User: The target is a rhodanese domain-containing protein from leotiomyceta: MSNYTVASLKRVSAKALSEKILEEQEQAEPSFAVIDVRDVDYIGGHIKGSTNIPCNKIDALMPTLLRKVKDKKTVIFHCALSQQRGPFAALKYLRERDGLLAALGEAPPADQEVLLLERGFTGWQEDYGEDERLTEGFRKEIWR

The starting minibinder is: QISEEEFKKNHQEFFVYLVGYFEQKGVKPDLEKAKKILDKAIKSGEFPFSLGVTDEQYEKYNKLLEELLKEYEKQ

Modelled complex:
């Protein structure tokens, strides 16, 4: 079992994620998933195609999360700033994934990459908030 | 201690959080409640964002929050 820490979490830039979204936008099943763990602060918009699993509900929703992402090559977590909730959720997923899959009689994914989106949605919206290919439900008036 | 740039970004996020909080609860935005939420978040360490750590940043944030809440209520 790898020693998972905040320092060891791999990261992805907003630019790199935006390119991946556009590259795979015509695919029915993208190779990646974006997991947005914001709670009430989700209302300002979100990355297109992302799944919202509020961090304060992640224990109860871990089986749902696992079913959504177990076959993805890449899982990208983020919160507002990717400083607390995002790292927590990513670490929890990494620490629990294999044991939960084994309890269900399933093999753990061999090479799934788990990444943290740098600077979270707050960083994302600076460059991509108004780009409708990349962001949904953007509320420009509250991002002052 | 956080930088002024980081403080500005945390301020943006906290305002979005407050708007979401008040809209989810279905209550009118309220400066006193917003200040209590800010105070609680700073003192408890429970809130997921760094909101600043100096009295000067805290006072600057309170003034900006007051202005933003007034603008939001006009909409």
């Amino acid at each position: 079992m790898s020693n998972y820490t905040v320092a060891s979490l791999k990261r992805v830039s907003a630019k790199a994620l935006s390119e991946k979204i556009l590259e795979e936008q015509e695919q029915a099943e993208p190779s990646f998933a974006v997991i947005d763990v914001r709670d009430v602060d989700y209302i300002g918009g979100h990355i297109k195609g992302s799944t919202n699993i509020p961090c304060n509900k992640i224990d109860a929703l871990m089986p749902t999360l696992l079913r959504k992402v177990k076959d993805k090559k890449t899982v990208i977590f983020h919160c507002a700033l990717s400083q607390q909730r995002g790292p927590f959720a990513a670490l929890k997923y990494l620490r629990e994934r294999d044991g939960l899959l084994a309890a269900l009689g399933e093999a753990p994914p061999a090479d799934q990459e788990v990444l943290l989106l740098e600077r979270g949605f707050t960083g994302w919206q600076e460059d991509y908030g108004e780009d409708e290919r990349l962001t949904e439900g953007f509320r420009k008036e509250i991002w002052r | 201690q956080i930088s002024e740039e980081e403080f500005k970004k945390n301020h943006q996020e906290f305002f979005v959080y407050l708007v979401g909080y008040f809209e989810q609860k279905g209550v009118k935005p309220d400066l006193e409640k917003a200040k209590k939420i800010l105070d609680k978040a700073i003192k408890s360490g429970e809130f997921p964002f760094s909101l600043g750590v100096t009295d000067e940043q805290y006072e600057k944030y309170n003034k900006l929050l007051e202005e933003l809440l007034k603008e939001y209520e006009k909409q």

Where do they meet?

Reply: The binder's first helix lies across target Val40, Asp41, Ile43, Ile142 and Trp143, with Arg85, Arg119 and Arg139 nearby. All structures and binding outcomes here are computed, not measured. Each variant is compared with the parent, the best design so far. Swaps are in the binder, and the partners they touch belong to the target.

User: Val16 touches target Asp41, Ile142 and Trp143; Val19, Ile43 and Ile142; loop residue Pro48 grazes Gln84. State how valines 16 and 19 to arginine, with proline 48 to alanine, alter the interaction.

Reply: The predicted interaction is greatly diminished, with no reliable pose. Long, charged side chains probably suit this largely hydrophobic patch poorly.

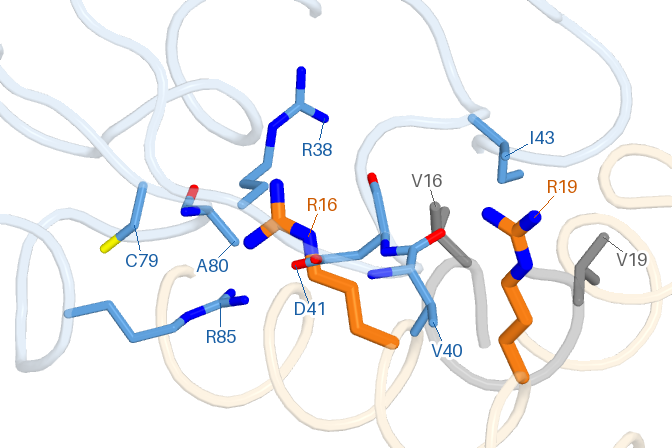
Arg16 and Arg19 overlaid on the parent's pose near target Asp41 and Ile43, with old side chains gray, new ones orange and target residues blue. These views use one predicted model apiece and draw its polar contacts as dashes; a bond that most other predictions lack is treated as absent in the text.

User: Is proline 48 to histidine, at that Gln84 contact, expected to increase affinity?

Reply: Yes, a large increase is expected, making this the parent. His48 has no stable partner, but the pose shifts: Val16 reaches target Ile43 and Tyr17 hydrogen-bonds to Asp39. The benefit seems indirect, perhaps through loop shape.

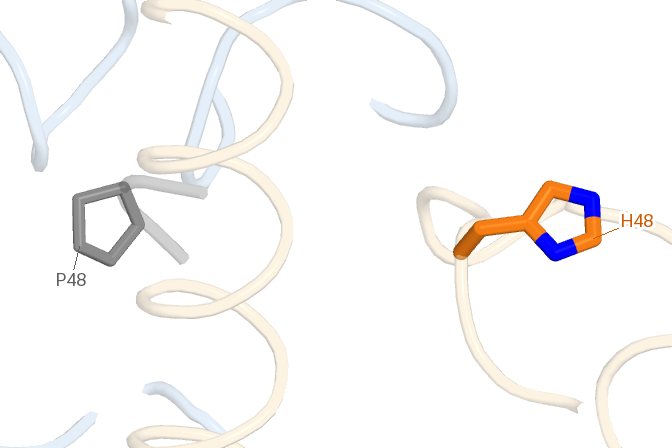
Proline 48 to histidine, with the old binder overlaid on the new pose.

User: Gln12 hydrogen-bonds to target Trp143's backbone, Glu13 pairs with Arg85, and third-helix Tyr58 hydrogen-bonds to Asp39. Tell me whether glutamine 12 to glutamate, glutamate 13 to leucine and tyrosine 58 to methionine affect binding.

Reply: They seem to: predicted binding weakens sharply. Glu12 and Met58 disengage, and Leu13 keeps only Leu81. Losing those polar links is the likely cost.

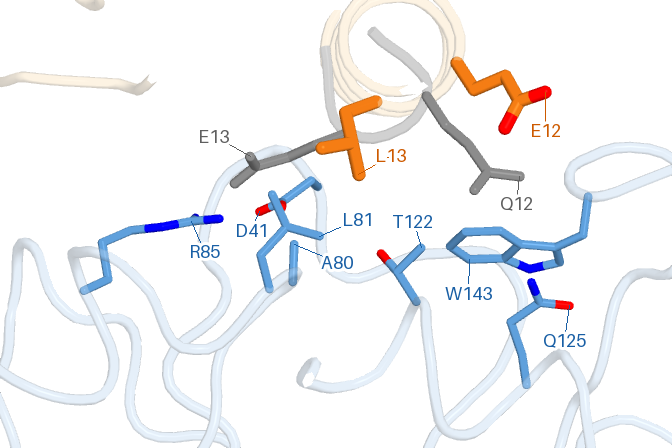
Glu12 and Leu13 with target Leu81, Arg85 and Trp143.

User: His11 has no stable partner. Categorise histidine 11 to serine: affinity-enhancing, affinity-reducing or affinity-neutral.

Reply: Affinity-reducing, as modelled. Ser11 has no partner either, but neighbouring Gln12 loses its hydrogen bond. Serine's low helix propensity might contribute.

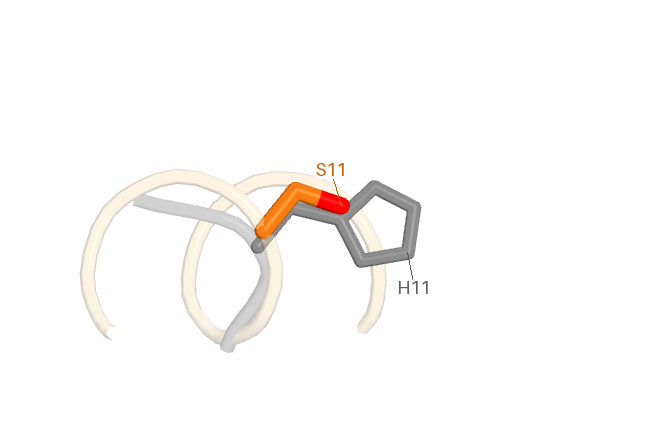
Histidine 11 to serine, with no target residue nearby.

User: Gln12 holds target Trp143, Gln24 brushes Val40, and Tyr58 meets Asp39 and Asn56. Can I order glutamine 12 to phenylalanine, glutamine 24 to isoleucine and tyrosine 58 to valine without losing binding?

Reply: No, predicted binding drops. Phe12 rests against Ile142 and Trp143, Ile24 against Val40 and Val58 against Asn56. Hydrophobic contact apparently doesn't repay the lost hydrogen bonds.

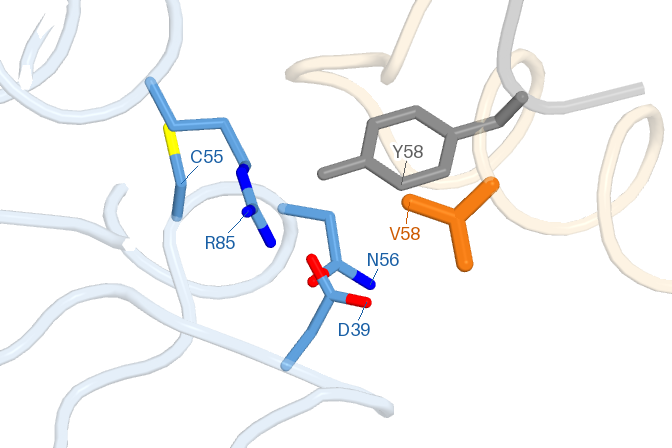
Tyrosine 58 to valine near target Asp39 and Asn56.

User: Lys9 sits near target Arg119; in the loop, Glu46 has no partner and Leu51 skims Gln84 and Arg85. State how lysine 9 to glutamate, glutamate 46 to lysine and leucine 51 to proline alter the interaction.

Reply: The predicted interaction is enhanced, and this becomes the parent. Glu9 touches Leu81 and forms a salt bridge with Arg119, despite nearby Glu126. Pro51 settles against Arg85, Lys46 stays free, and binder Ser50 hydrogen-bonds to Gln84. Turning repulsion into attraction plausibly helps, though no swap is isolated.

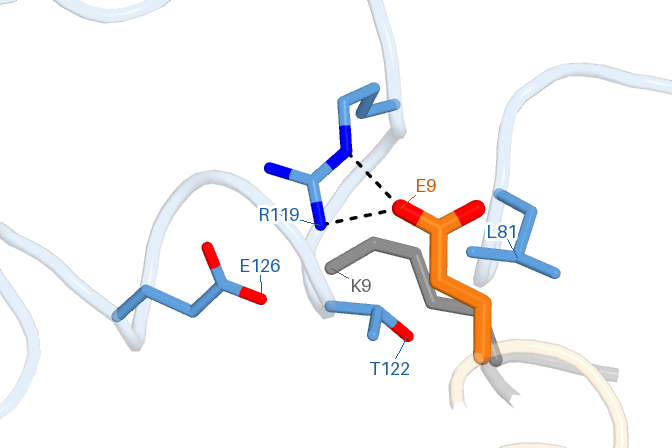
Lysine 9 to glutamate near target Leu81, Arg119 and Glu126.

User: Gln12 bonds to target Trp143, Val16 nestles among Ile43, Ile142 and Trp143, and Gly52 skims Gln84 and Arg85. Are glutamine 12 to isoleucine, valine 16 to tryptophan and glycine 52 to glutamate expected to increase affinity?

Reply: No; a large decrease is expected. Ile12 and Glu52 have no stable partners, Trp16 trades both isoleucines for Ala80 and Thr122, and Glu9 loses Arg119. Tryptophan may be too bulky for valine's niche.

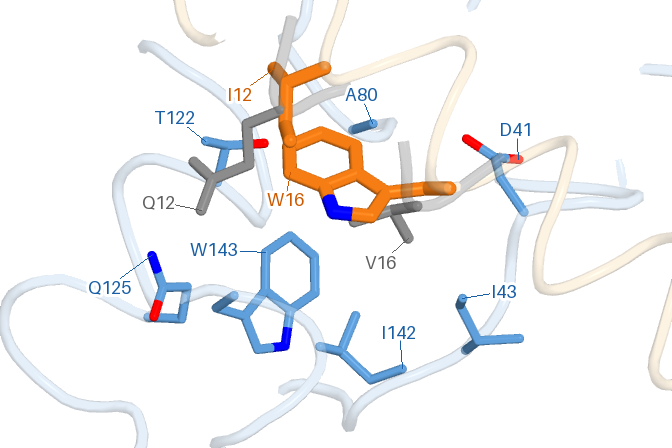
Trp16 and Ile12 with target Ala80, Thr122 and Trp143.

User: Glu9, Glu13 and Glu23 pair with target Arg119, Arg85 and Arg139, respectively. Tell me whether glutamate 9 to tyrosine, glutamate 13 to glutamine and glutamate 23 to proline affect binding.

Reply: They seem to: modelled binding weakens. Tyr9 hydrogen-bonds to Glu126 and Gln13 keeps Ala80 and Leu81, but the salt bridges vanish, probably at a cost. Pro23 disengages and may distort the helix.

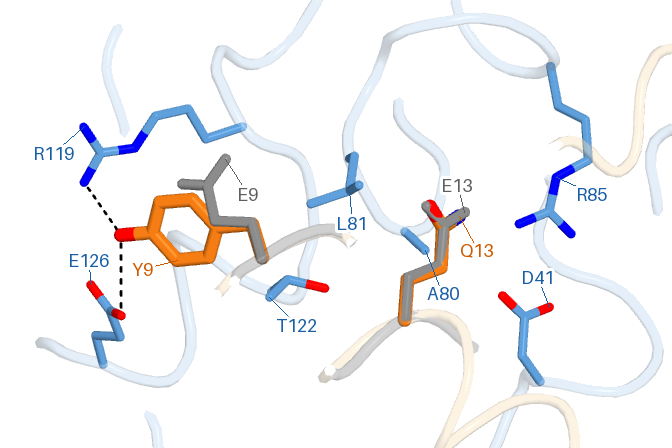
Tyr9 and Gln13 with target Arg85, Arg119 and Glu126.

User: Tyr21 only brushes target Val40. Categorise tyrosine 21 to isoleucine.

Reply: Strongly affinity-reducing in the prediction. Ile21 sits more firmly against Val40, yet Val16 loses Ile142 and Ser50 loses its bond to Gln84. Tyrosine may help the binder hold its shape.

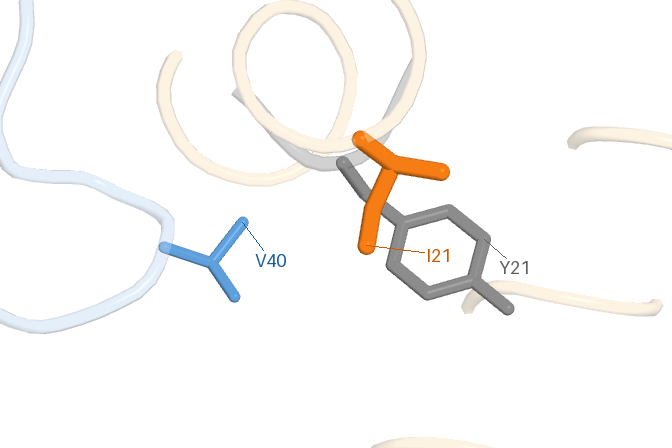
Tyrosine 21 to isoleucine beside target Val40.

User: Gln12 bonds to target Trp143, while Glu13 and Pro51 meet Arg85. Can I safely order glutamine 12 to valine, glutamate 13 to leucine and proline 51 to alanine?

Reply: No, predicted binding drops steeply. Val12 touches Trp143 without bonding, Leu13 keeps only Leu81, Ala51 disengages, and Tyr17 loses Asp39. Stripping polar anchors again looks costly.

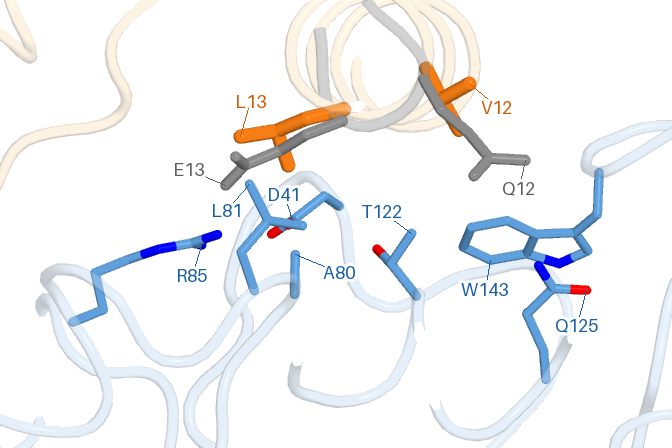
Val12 and Leu13 with target Leu81, Arg85 and Trp143.

User: Loop residue Val53 lies against target Gln84, Arg85 and Phe88. State how valine 53 to aspartate alters the interaction.

Reply: The modelled interaction is greatly diminished. Asp53 retains only Phe88 and forms no salt bridge with Arg85. This spot seems to want nonpolar packing, and a carboxylate is costly to take out of water.

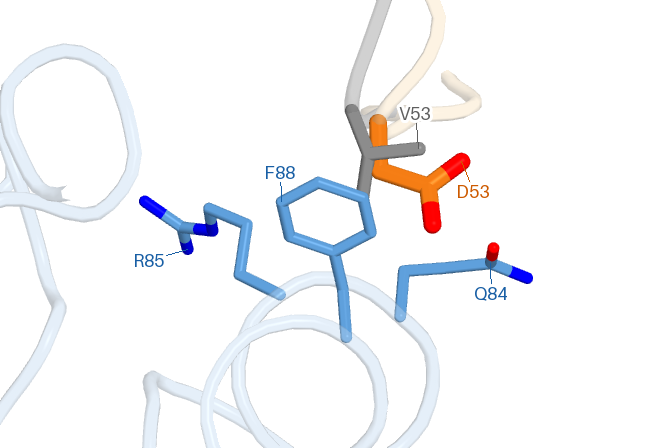
Valine 53 to aspartate near target Gln84, Arg85 and Phe88.

User: Glu13 and Glu23 pair with target arginines, and Val53 fills that same spot. Are glutamate 13 to proline, glutamate 23 to aspartate and valine 53 to tryptophan expected to increase affinity?

Reply: No; a decrease is expected. Pro13 keeps only Leu81, Asp23 misses Arg139, Trp53 loses Arg85, and Glu9 leaves Arg119. Proline may disturb the helix, and aspartate may be too short.

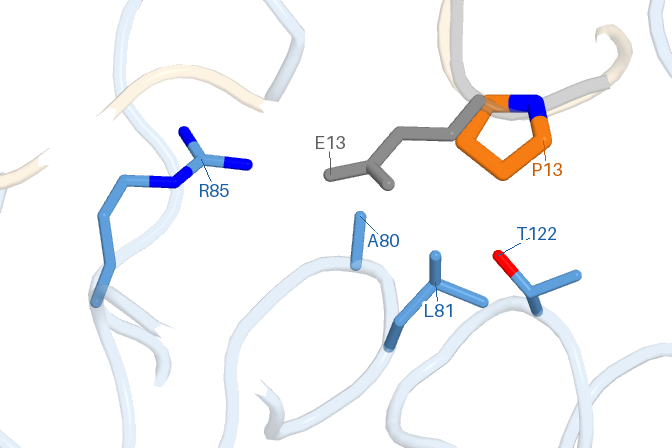
Glutamate 13 to proline near target Leu81 and Arg85.

User: Glu9 pairs with target Arg119, Val19 touches Ile43, and Tyr21 grazes Val40. Tell me whether glutamate 9 to tyrosine, valine 19 to alanine and tyrosine 21 to arginine affect binding.

Reply: They seem to: predicted binding weakens greatly. Tyr9 hydrogen-bonds to Arg119 and Glu126, and Arg21 meets Val40, but Ala19 only skims Ile43 and Ile142. The new contacts probably can't offset the lost charge pair and looser packing.

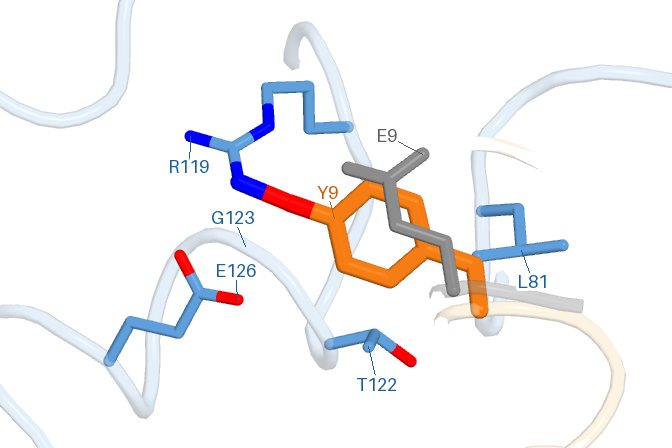
Glutamate 9 to tyrosine near target Arg119 and Glu126.

User: Starting again from Glu9 on target Arg119, Tyr21 near Val40 and Glu23 on Arg139, categorise glutamate 9 to aspartate, tyrosine 21 to tryptophan and glutamate 23 to phenylalanine.

Reply: Strongly affinity-reducing, as computed. The pose shifts: Asp9 and Phe23 lack stable partners, Trp21 merely brushes Val40, and Glu13 loses Arg85. Binder Glu6 picks up that arginine, apparently without compensating.

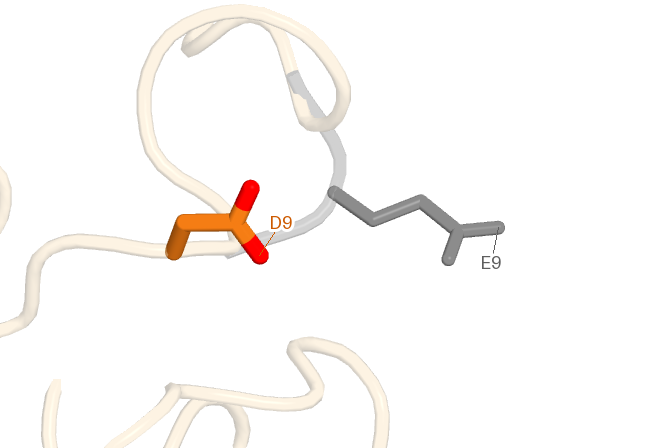
Glutamate 9 to aspartate, with the old binder overlaid on the new pose.

User: Glu9 holds target Arg119, second-helix Leu31 touches Glu141, and Tyr58 bonds to Asp39. Can I order glutamate 9 to aspartate, leucine 31 to valine and tyrosine 58 to tryptophan without losing binding?

Reply: No, modelled binding drops. Asp9 keeps the salt bridge here, so suspicion falls more on Val31, which hardly reaches Glu141, and Trp58, which loses Asp39 and Asn56.

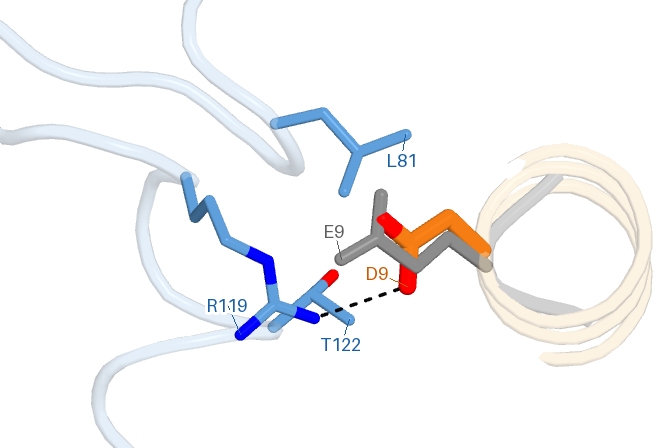
Glutamate 9 to aspartate near target Leu81 and Arg119.

User: State how valine 53 to phenylalanine alone, against target Gln84, Arg85 and Phe88, alters the interaction.

Reply: The predicted interaction is diminished. Phe53 keeps Gln84 and Arg85 but loses Phe88, and Pro51 comes off Arg85. Size seems to matter alongside hydrophobicity.

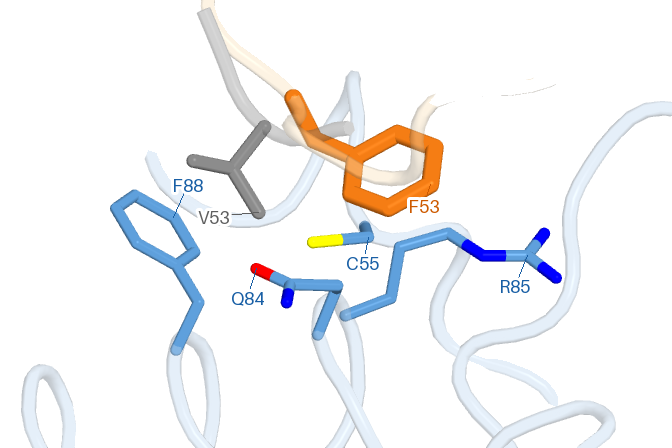
Valine 53 to phenylalanine near target Gln84, Arg85 and Phe88.

User: Pro51, Gly52 and Val53 line the target's Gln84–Arg85 stretch. Are proline 51 to lysine, glycine 52 to glutamine and valine 53 to threonine expected to increase affinity?

Reply: No; a decrease is expected. Each new residue only grazes Gln84, and Ser50's hydrogen bond goes. A more polar loop probably sits less snugly.

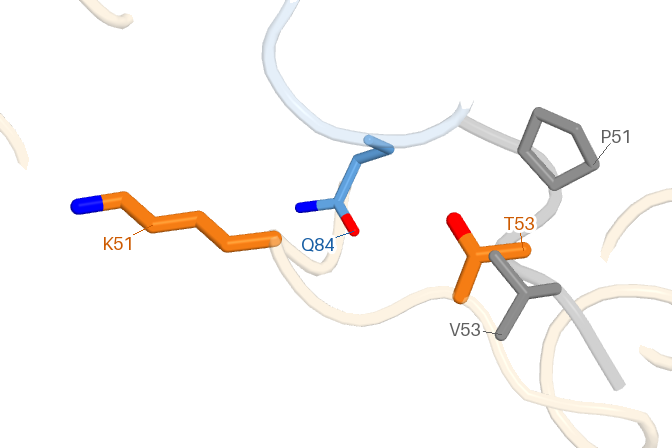
Lys51 and Thr53 near target Gln84, with the old binder overlaid on the new pose.

User: Gln12 bonds to target Trp143, Tyr17 bonds to Asp39, and Leu31 touches Glu141. Tell me whether glutamine 12 to methionine, tyrosine 17 to tryptophan and leucine 31 to phenylalanine affect binding.

Reply: They seem to: computed binding weakens. Met12 still touches Trp143, Trp17 adds Arg85 and Phe31 adds Ile142. The hydrogen bonds from positions 12 and 17 disappear, which may outweigh the extra packing.

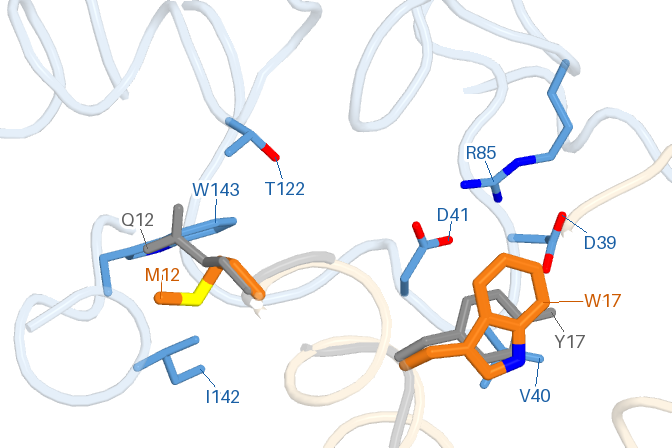
Trp17 and Met12 with target Asp39, Arg85 and Trp143.

User: His11, Ile37 and Lys60, one on each helix, have no stable target partners. Categorise histidine 11 to serine, isoleucine 37 to leucine and lysine 60 to glutamate.

Reply: Affinity-enhancing in the prediction, so this becomes the parent. The new residues also lack stable partners, leaving the gain unexplained by contacts. Ser11 alone fared worse in an earlier parent, so the accompanying swaps or the changed background may matter.

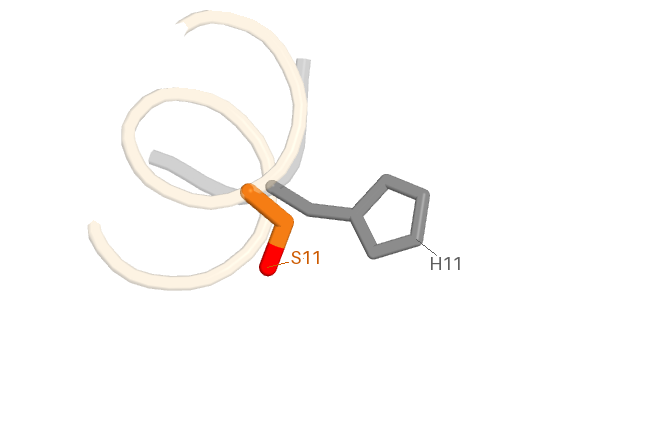
Histidine 11 to serine, shown without any target residue in range.

User: Which design is best overall?

Reply: That last variant, predicted to bind far better than the start, with a confidently modelled interface. It carries Glu9, Ser11, Leu37, Lys46, His48, Pro51 and Glu60.

Its sequence is: QISEEEFKENSQEFFVYLVGYFEQKGVKPDLEKAKKLLDKAIKSGKFHFSPGVTDEQYEEYNKLLEELLKEYEKQ

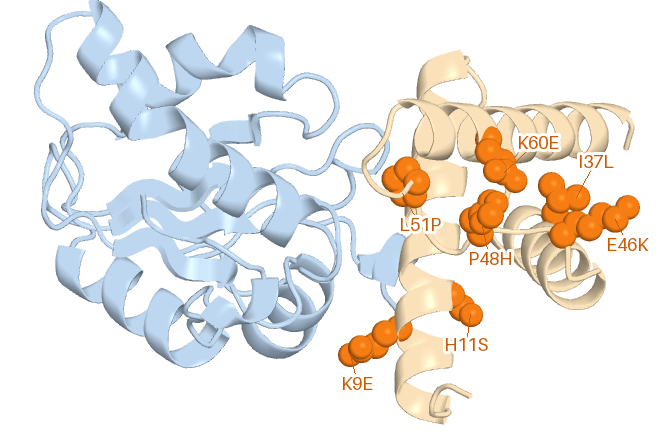
The final complex, with target pale blue, binder pale orange and changed side chains as orange spheres.

User: What does this target want from a binder?

Reply: The predictions favor a first helix with glutamates at 9, 13 and 23 facing target Arg119, Arg85 and Arg139, and compact hydrophobic residues at 16 and 19 against the patch of Ile43, Ile142 and Trp143. They favor hydrogen bonds from binder Gln12 to Trp143's backbone, and from Tyr17 and Tyr58 to Asp39. In the binder's loop, they favor Ser50 bonding to target Gln84, Pro51 against Arg85, and a small nonpolar Val53 reaching Phe88. His48 and Tyr21 are worth keeping despite little direct contact.

They disfavor charge or bulk at 16 and 53, prolines within the first helix, and trading polar anchors for extra hydrophobic surface. Positions 21, 48 and 53 offer the clearest interface lessons, since each is tested alone; the others rest on combined swaps.